The binder, an antibody Fv, covers a mostly helical surface of a DUF2018 domain-containing protein from Helicobacter, where a hydrophobic patch lies among glutamates and lysines. The heavy chain makes most of the contacts. All structures and binding effects here are computed, and none has been tested by experiment.

Target sequence: MWENKEDELDMFYGSPTDKWKDVIFNASRTLASKELDRLLEELALYELLFEEIECNVDLREFYYKVKNESSELKKRLEENKQSIALESTSKILSENE

Starting design: VH: EVQLVQSGAEVKKPGESLKISCKGSGYGFEVHFIGWVRQMPGKGLEWMGIIFPALDFIRYSPSFQGQVTISADKSITTAYLQWSSLKASDTAMYYCARGRYFGSVLTMDLWGQGTLVTVSS VL: DIVMTQTPLSSPVTLGQPASISCRSSQSVLNLKGDNYLSWLQQRPGQPPRLLIYEASNRFSGVPDRFSGSGAGTDFTLKISRVEAEDVGVYYCMQTLQYPFTFGGGTKVEIK

Here is the predicted structure of the unmutated complex.
Amino acid sequence: MWENKEDELDMFYGSPTDKWKDVIFNASRTLASKELDRLLEELALYELLFEEIECNVDLREFYYKVKNESSELKKRLEENKQSIALESTSKILSENE
Amino acid sequence: EVQLVQSGAEVKKPGESLKISCKGSGYGFEVHFIGWVRQMPGKGLEWMGIIFPALDFIRYSPSFQGQVTISADKSITTAYLQWSSLKASDTAMYYCARGRYFGSVLTMDLWGQGTLVTVSS
Amino acid sequence: DIVMTQTPLSSPVTLGQPASISCRSSQSVLNLKGDNYLSWLQQRPGQPPRLLIYEASNRFSGVPDRFSGSGAGTDFTLKISRVEAEDVGVYYCMQTLQYPFTFGGGTKVEIK
């Protein structure tokens, strides 16, 4: 699973997510740390929200549905990833303006 | 003076090509979006597409996909909107706008002066 | 596509009186963090659009405090507390939550 076709789709140079990784790797420690902390906090916040609303959705089944059964959800997942990468890049690179 | 300055008005005939420009100055051009917006005579605003130059990210409205090409040249801080074959229905005012994040919300906070394109036989 | 519907289409207002413009989206423009991906733009006659309000309720820099935005999710309002001559123009709401980005049809504010 971990080394499946979806990982191969991310190997294309020039994708927004690939360029975002380069931005992270080449940013100052201060800027990269700040952005990684923001992303971790956002993820933790979503997990806390799911706990507070007592969400009982099986995430593994939902992930399978997104990757294999719904082209609409798969498209939305990719758009969300790109949006996160775009925002993250903008924040890192414009911080010193 | 943070600004977007667009190329001048164009008068063209159907079938001709056209490339109009939007030069951003006074800010980090490649790390903010440039969006293109059409306004047909007497009509409202229509989003055509957007580019984020630093990541080579381009997204078109479905209504404009395949009808225009959006591009940018980071070295001269300029975005472009381009037609390979103009139609009379392309007669409109075209605006560029900078997209910037306020928190997580992408917002078009700076607008160019517009480029009037007139296509007539 | 998220359809943005503005009312009224035209708002003739006596100078110094309030104006109120409604924008309704076909689906929520609120994200899970409570941010509304809704902005208000002003287009004066013969001019490009300019930003007035972002995140539904925040005034952009240099915008007079007679402009205020409110609402959340699917229903938004722009208010001008005391219309001045310079406020004549067309006002648009815009959503940036999902592609394609979309505008309302516009509301023309004019002095009667």

Numbering is sequential along each chain, not by an antibody scheme. Residues marked heavy or light are the binder's. At the start, CDR-H2 covers the patch around target Pro16, Leu86 and Thr89, CDR-H1 runs from target Ser90 to Glu97, and CDR-H3 meets target Glu87 and Lys91. Each trial modifies the reference, the best design so far, and is compared with it.

What happens when heavy Tyr101 and Gly103 both go to Glu? Predicted binding is greatly reduced. The tyrosine lies against target Glu87 and Ser90, and the glycine backbone hydrogen-bonds to target Lys91, but the variant cannot be placed reliably. Repulsion from target Glu87 is a plausible cause, though the two swaps cannot be separated.

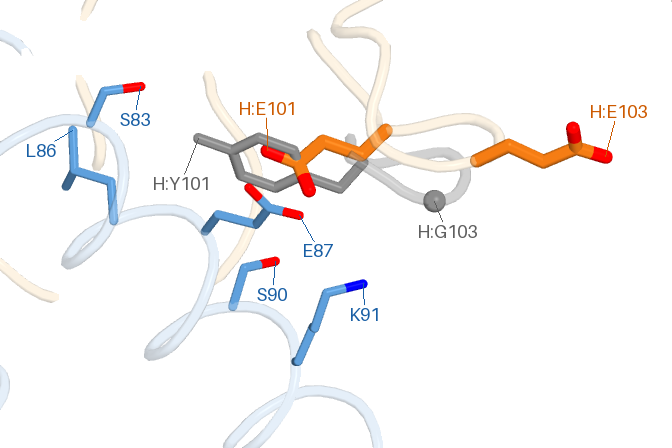
Heavy Tyr101 to Glu and Gly103 to Glu near target Glu87 and Lys91, with old side chains gray, new ones orange and target residues blue. In every panel, a dashed line is a polar contact in that particular model; only those that persist from model to model count as bonds in the text.

What about heavy Phe57 to Pro with heavy Tyr101 to Arg? Predicted affinity falls steeply. The phenylalanine covers target Pro16, Gln82 and Leu86, so two contacting rings go at once, and proline may also distort CDR-H2. No dependable bound structure emerges.

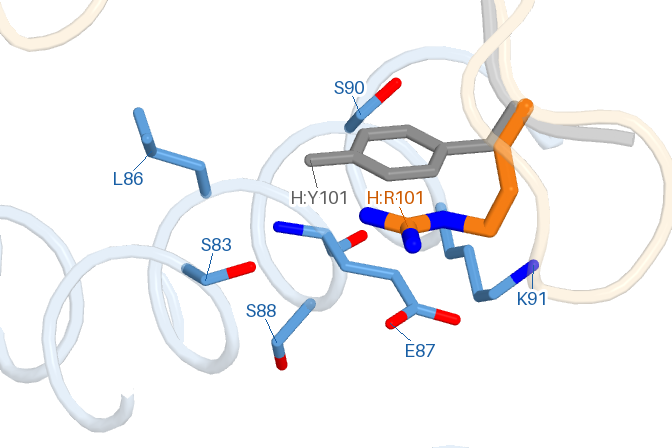
Heavy Tyr101 to Arg, overlaid on the earlier design's pose, near target Glu87 and Ser90.

How does heavy Gly28 to Arg fare? Predicted binding is improved, and this variant becomes the reference. The backbone hydrogen bond to target Glu97 remains, while the arginine now rests against that residue and hydrogen-bonds to the backbone of target Leu93. A long polar side chain seems to reach partners that glycine cannot.

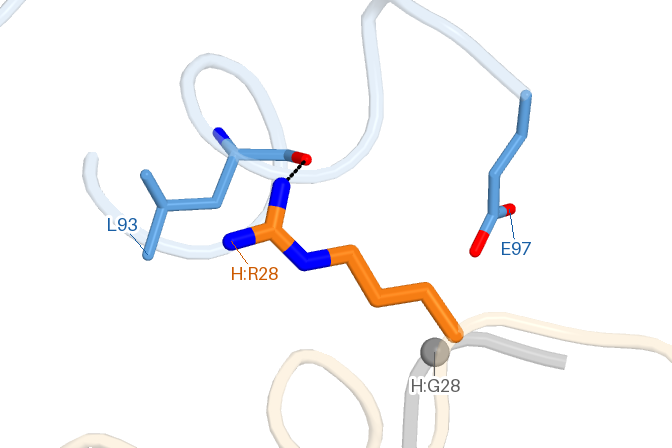
Heavy Gly28 to Arg beside target Leu93 and Glu97.

What does heavy Ser104 to Arg do? The swap is predicted to weaken binding. Serine hydrogen-bonds to target Glu87, whereas arginine forms salt bridges with target Glu42 and Glu87 but also approaches target Arg38. That like charge, or the added bulk, may outweigh the bridges.

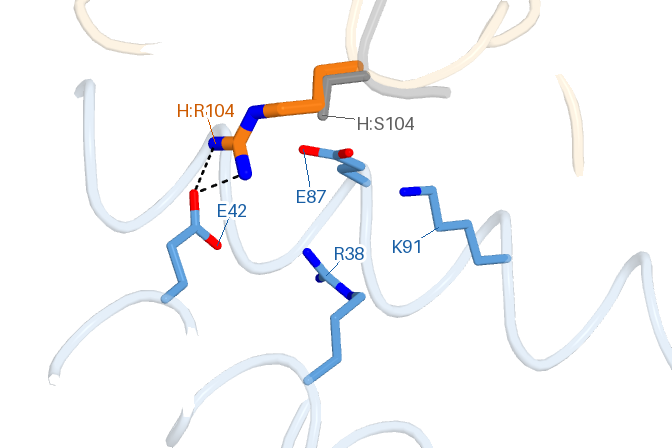
Heavy Ser104 to Arg among target Arg38, Glu42 and Glu87.

What follows from heavy Leu55 to Gly? Predicted binding is weaker. Leucine nestles against target Pro16, Lys19, Leu86 and Thr89, with a backbone hydrogen bond to Lys19. Glycine probably leaves this patch uncovered, although the variant's placement is uncertain.

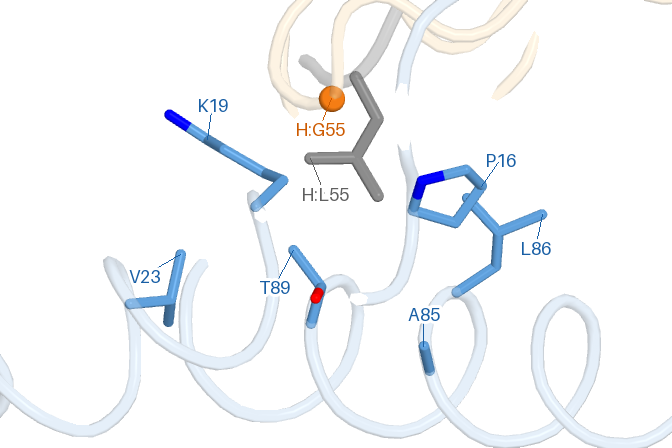
Heavy Leu55 to Gly near target Pro16, Lys19 and Leu86.

How do heavy Leu55 to Asn and heavy Tyr101 to Phe work together? Predicted affinity falls sharply, and the modelled complex is unreliable. Asparagine brings a polar amide to a largely nonpolar patch, while phenylalanine removes the hydroxyl from the ring beside target Glu87 and Ser90. Either swap could contribute.

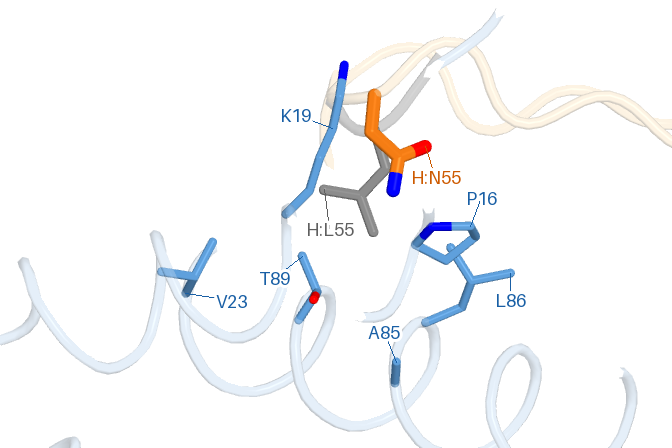
Heavy Leu55 to Asn near target Pro16, Leu86 and Thr89.

What comes of heavy Leu55 to Phe with heavy Phe57 to Tyr? Predicted affinity rises, and both swaps enter the reference. Heavy Phe55 keeps the leucine's contacts and also reaches target Val23, while heavy Tyr57 stays on target Pro16 and Leu86. Wider hydrophobic coverage may offset a lost salt bridge between heavy Asp56 and target Lys19, but neither swap can take sole credit.

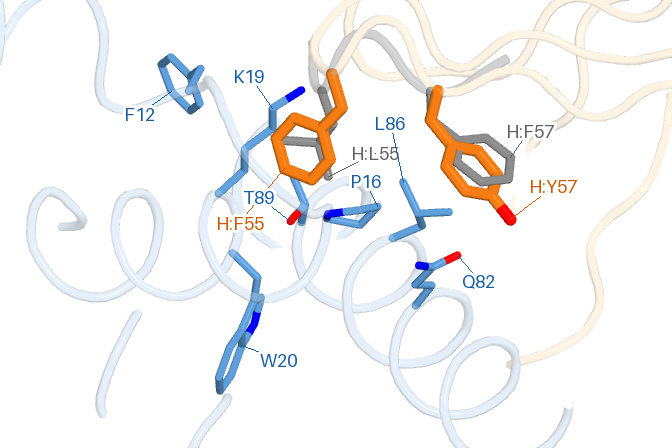
Heavy Leu55 to Phe and Phe57 to Tyr near target Pro16, Lys19 and Leu86.

What if heavy Val31 goes to His and heavy Phe55 to Asn? Predicted binding is much weaker, with no trustworthy placement. Histidine may crowd target Leu93 and Ser94, where valine sits, and asparagine gives up the ring that spans the hydrophobic patch.

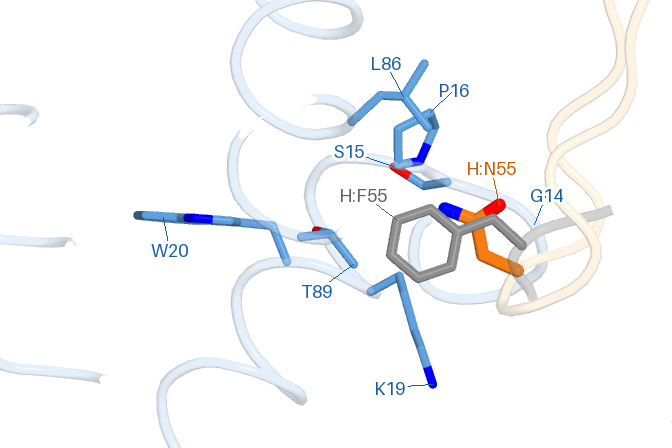
Heavy Phe55 to Asn near target Pro16, Lys19 and Trp20.

What is the effect of heavy Tyr101 to Ala with heavy Gly103 to Tyr? Predicted binding is strongly reduced. Alanine touches target Glu87 and Lys91 but not Ser90, and the new tyrosine only grazes Lys91, without glycine's backbone hydrogen bond. The binder shifts, gaining some contacts, but heavy Phe55 leaves target Pro16 and Val23, and heavy Ser104 loses its bond to target Glu87. Moving the ring along the loop apparently unsettles the wider interface.

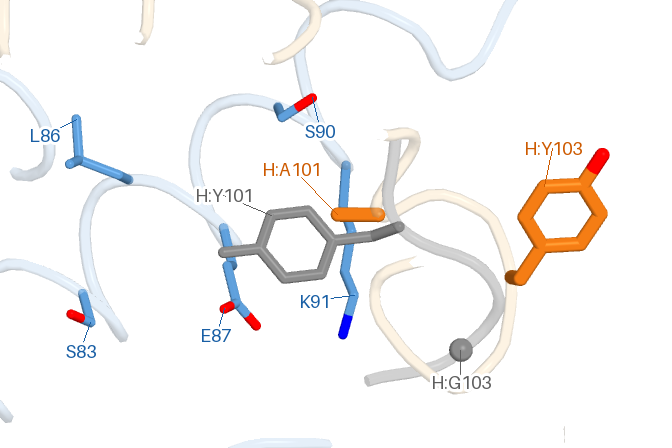
Heavy Tyr101 to Ala and Gly103 to Tyr near target Glu87, Ser90 and Lys91.

How does heavy Phe33 to Tyr compare? Predicted affinity falls. Phenylalanine presses against target Leu86, while tyrosine hardly meets it. The added hydroxyl may be awkward to accommodate beside this nonpolar side chain.

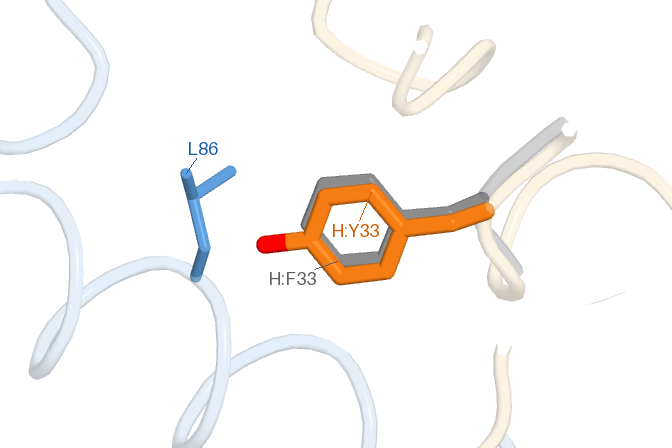
Heavy Phe33 to Tyr beside target Leu86.

What about heavy Tyr57 to Phe with heavy Tyr101 to Pro? The pair is predicted to weaken binding greatly, and the bound arrangement is uncertain. Heavy Phe57 already covers target Pro16 and Leu86 in earlier references, so suspicion falls on proline, which removes the aromatic contact with target Glu87 and Ser90 and constrains the backbone.

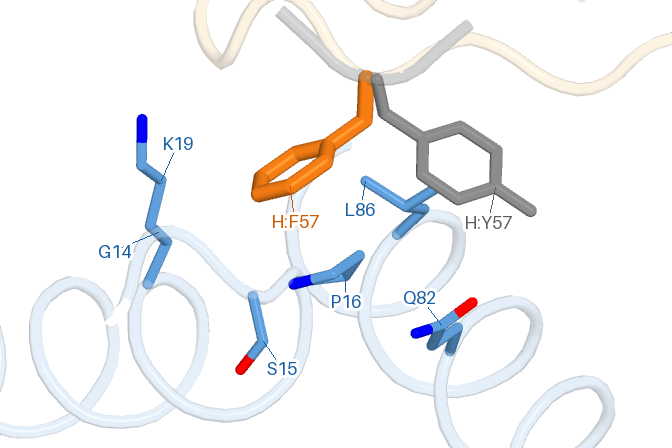
Heavy Tyr57 to Phe near target Pro16, Gln82 and Leu86.

What do heavy Val31 to Ala and light Leu32 to Ile do? Predicted binding is stronger, and both swaps join the reference. Alanine keeps valine's backbone hydrogen bond to target Ser90 and its contacts with Leu93 and Ser94. Leucine leans on target Tyr46, whereas isoleucine only brushes Tyr46 and Leu49. Elsewhere, heavy Arg28 settles against target Leu93 and heavy Phe55 against target Trp20, while heavy Arg59 loses its salt bridge to target Glu79. The heavy chain may sit more snugly, but the trial isolates neither swap.

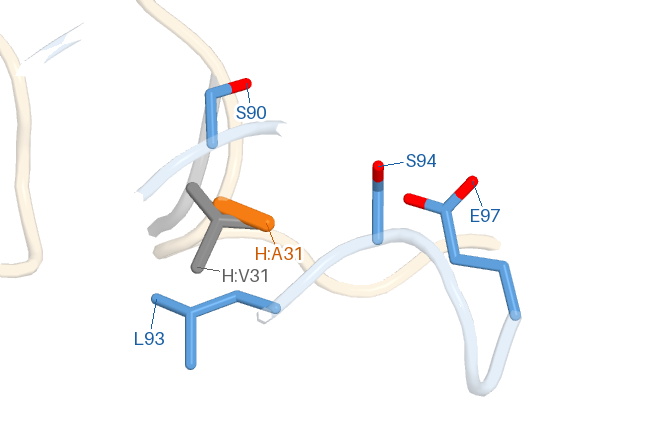
Heavy Val31 to Ala near target Ser90, Leu93 and Ser94.

What happens with heavy Phe52 to Val? Predicted affinity falls a long way. The ring spans target Leu86, Thr89 and Ser90, but valine reaches only Leu86. The binder moves and heavy Phe55 loses target Trp20 and Val23, suggesting that the ring also helps position the loop.

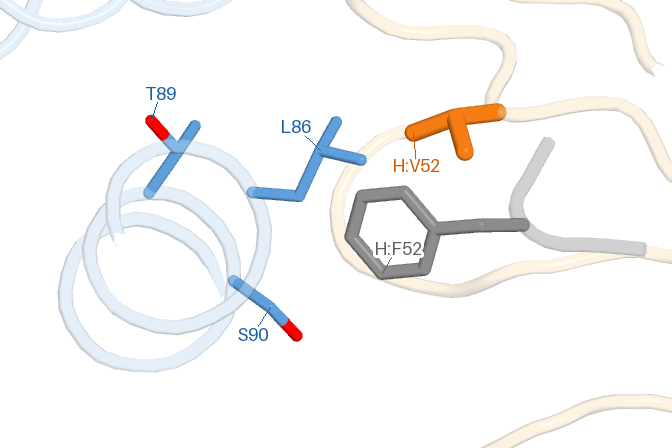
Heavy Phe52 to Val beside target Leu86, Thr89 and Ser90.

How does heavy Tyr101 to Arg fare alone? Predicted binding is reduced. Arginine still touches target Glu87, but forms no salt bridge and loses target Ser90, and heavy Phe55 parts from target Trp20. The tyrosine's shape seems to matter more here than a complementary charge.

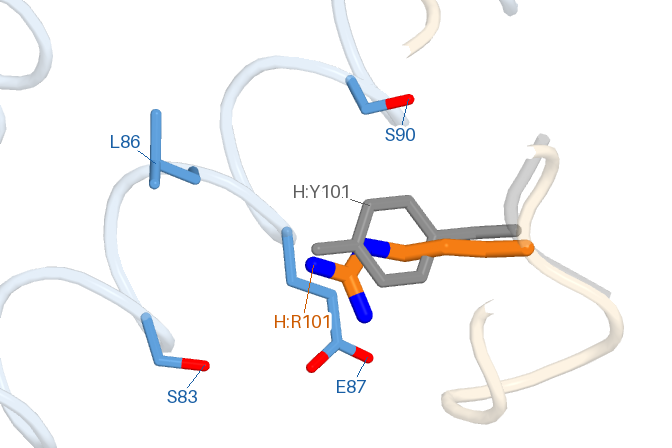
Heavy Tyr101 to Arg near target Glu87 and Ser90.

What results from heavy Arg59 to Gly with heavy Gly103 to Pro? Predicted binding is far weaker. The arginine only skims target Glu79, and its replacement scarcely meets target Met11 and Phe12. Proline loses the backbone hydrogen bond to target Lys91. The binder shifts onto target Phe12 and Tyr13, and heavy Ala31 loses its bond to target Ser90. Proline may reshape CDR-H3, though either swap could be responsible.

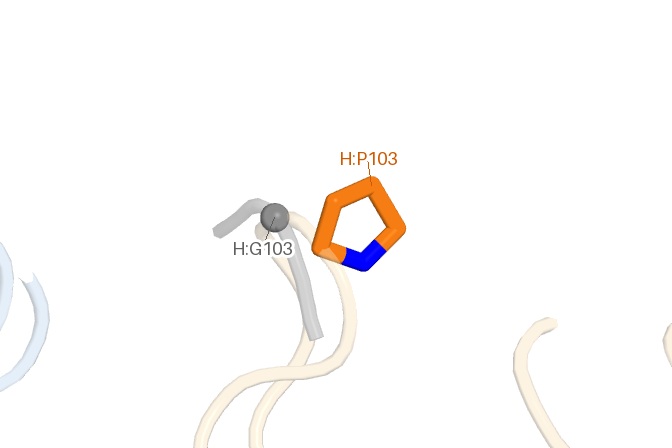
Heavy Gly103 to Pro, with the earlier binder overlaid on the variant's pose and no target residue near enough to draw.

What if heavy Arg28 goes to Lys and heavy Phe102 to Tyr? Predicted binding is essentially unchanged, so the reference stays. Lysine keeps the contacts with target Glu97 but not those with Leu93, which suggests the latter are dispensable. Neither ring at heavy position 102 contacts the target steadily.

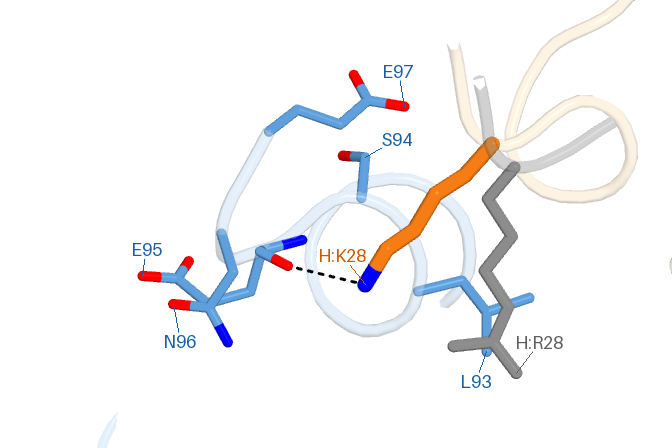
Heavy Arg28 to Lys near target Leu93 and Glu97.

What does heavy Phe55 to Leu do? Predicted affinity stays about level, and the reference keeps phenylalanine. Leucine gives up target Trp20, Val23 and the backbone bond to Lys19, but adds target Ala85. Salt bridges return from heavy Asp56 to target Lys19 and from heavy Arg59 to target Glu79, perhaps compensating.

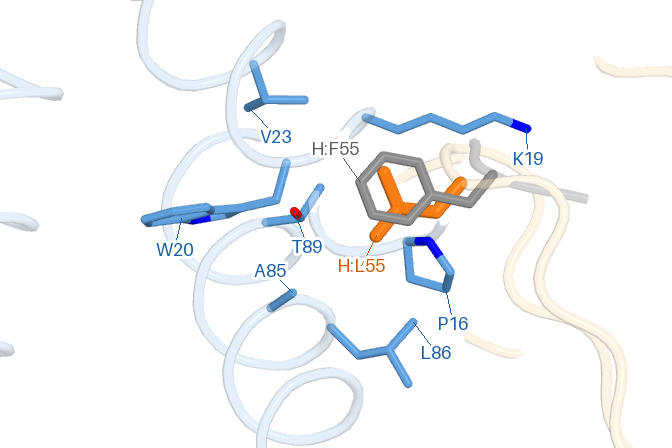
Heavy Phe55 to Leu near target Trp20, Val23 and Ala85.

The best design overall carries heavy Gly28 to Arg, Val31 to Ala, Leu55 to Phe and Phe57 to Tyr, plus light Leu32 to Ile. Its predicted binding is far stronger than the start's, and its interface is modelled with confidence.

Final design: VH: EVQLVQSGAEVKKPGESLKISCKGSGYRFEAHFIGWVRQMPGKGLEWMGIIFPAFDYIRYSPSFQGQVTISADKSITTAYLQWSSLKASDTAMYYCARGRYFGSVLTMDLWGQGTLVTVSS VL: DIVMTQTPLSSPVTLGQPASISCRSSQSVLNIKGDNYLSWLQQRPGQPPRLLIYEASNRFSGVPDRFSGSGAGTDFTLKISRVEAEDVGVYYCMQTLQYPFTFGGGTKVEIK

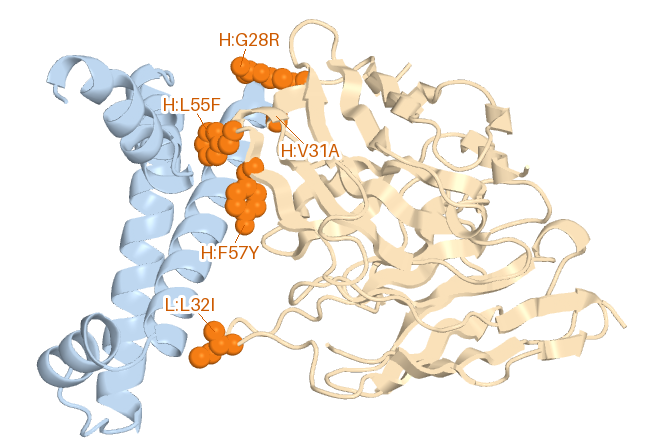
The final complex, with the target pale blue, the binder pale orange and side chains that differ from the start as orange spheres.

Against this target, the predictions favor hydrophobic cover around its Pro16, Leu86 and Thr89: Phe at heavy 33 and 52, Phe or Leu at heavy 55, and an aromatic ring at heavy 57. They favor Arg or Lys at heavy 28 beside target Glu97, which heavy His32 and Arg100 also engage in the final design, and a small nonpolar residue at heavy 31. Along target Glu87, Ser90 and Lys91, they prefer heavy Tyr101 for packing, with heavy Gly103 and Ser104 as compact hydrogen-bonding partners.

They argue against shrinking heavy Phe52, adding a hydroxyl to heavy Phe33, or putting Gly at heavy 55. Asn at heavy 55 and replacements for heavy Gly103 also look unfavorable, though only in paired swaps. Nearby glutamates are not reason enough to add positive charge, since Arg at heavy 101 or 104 lowers predicted affinity.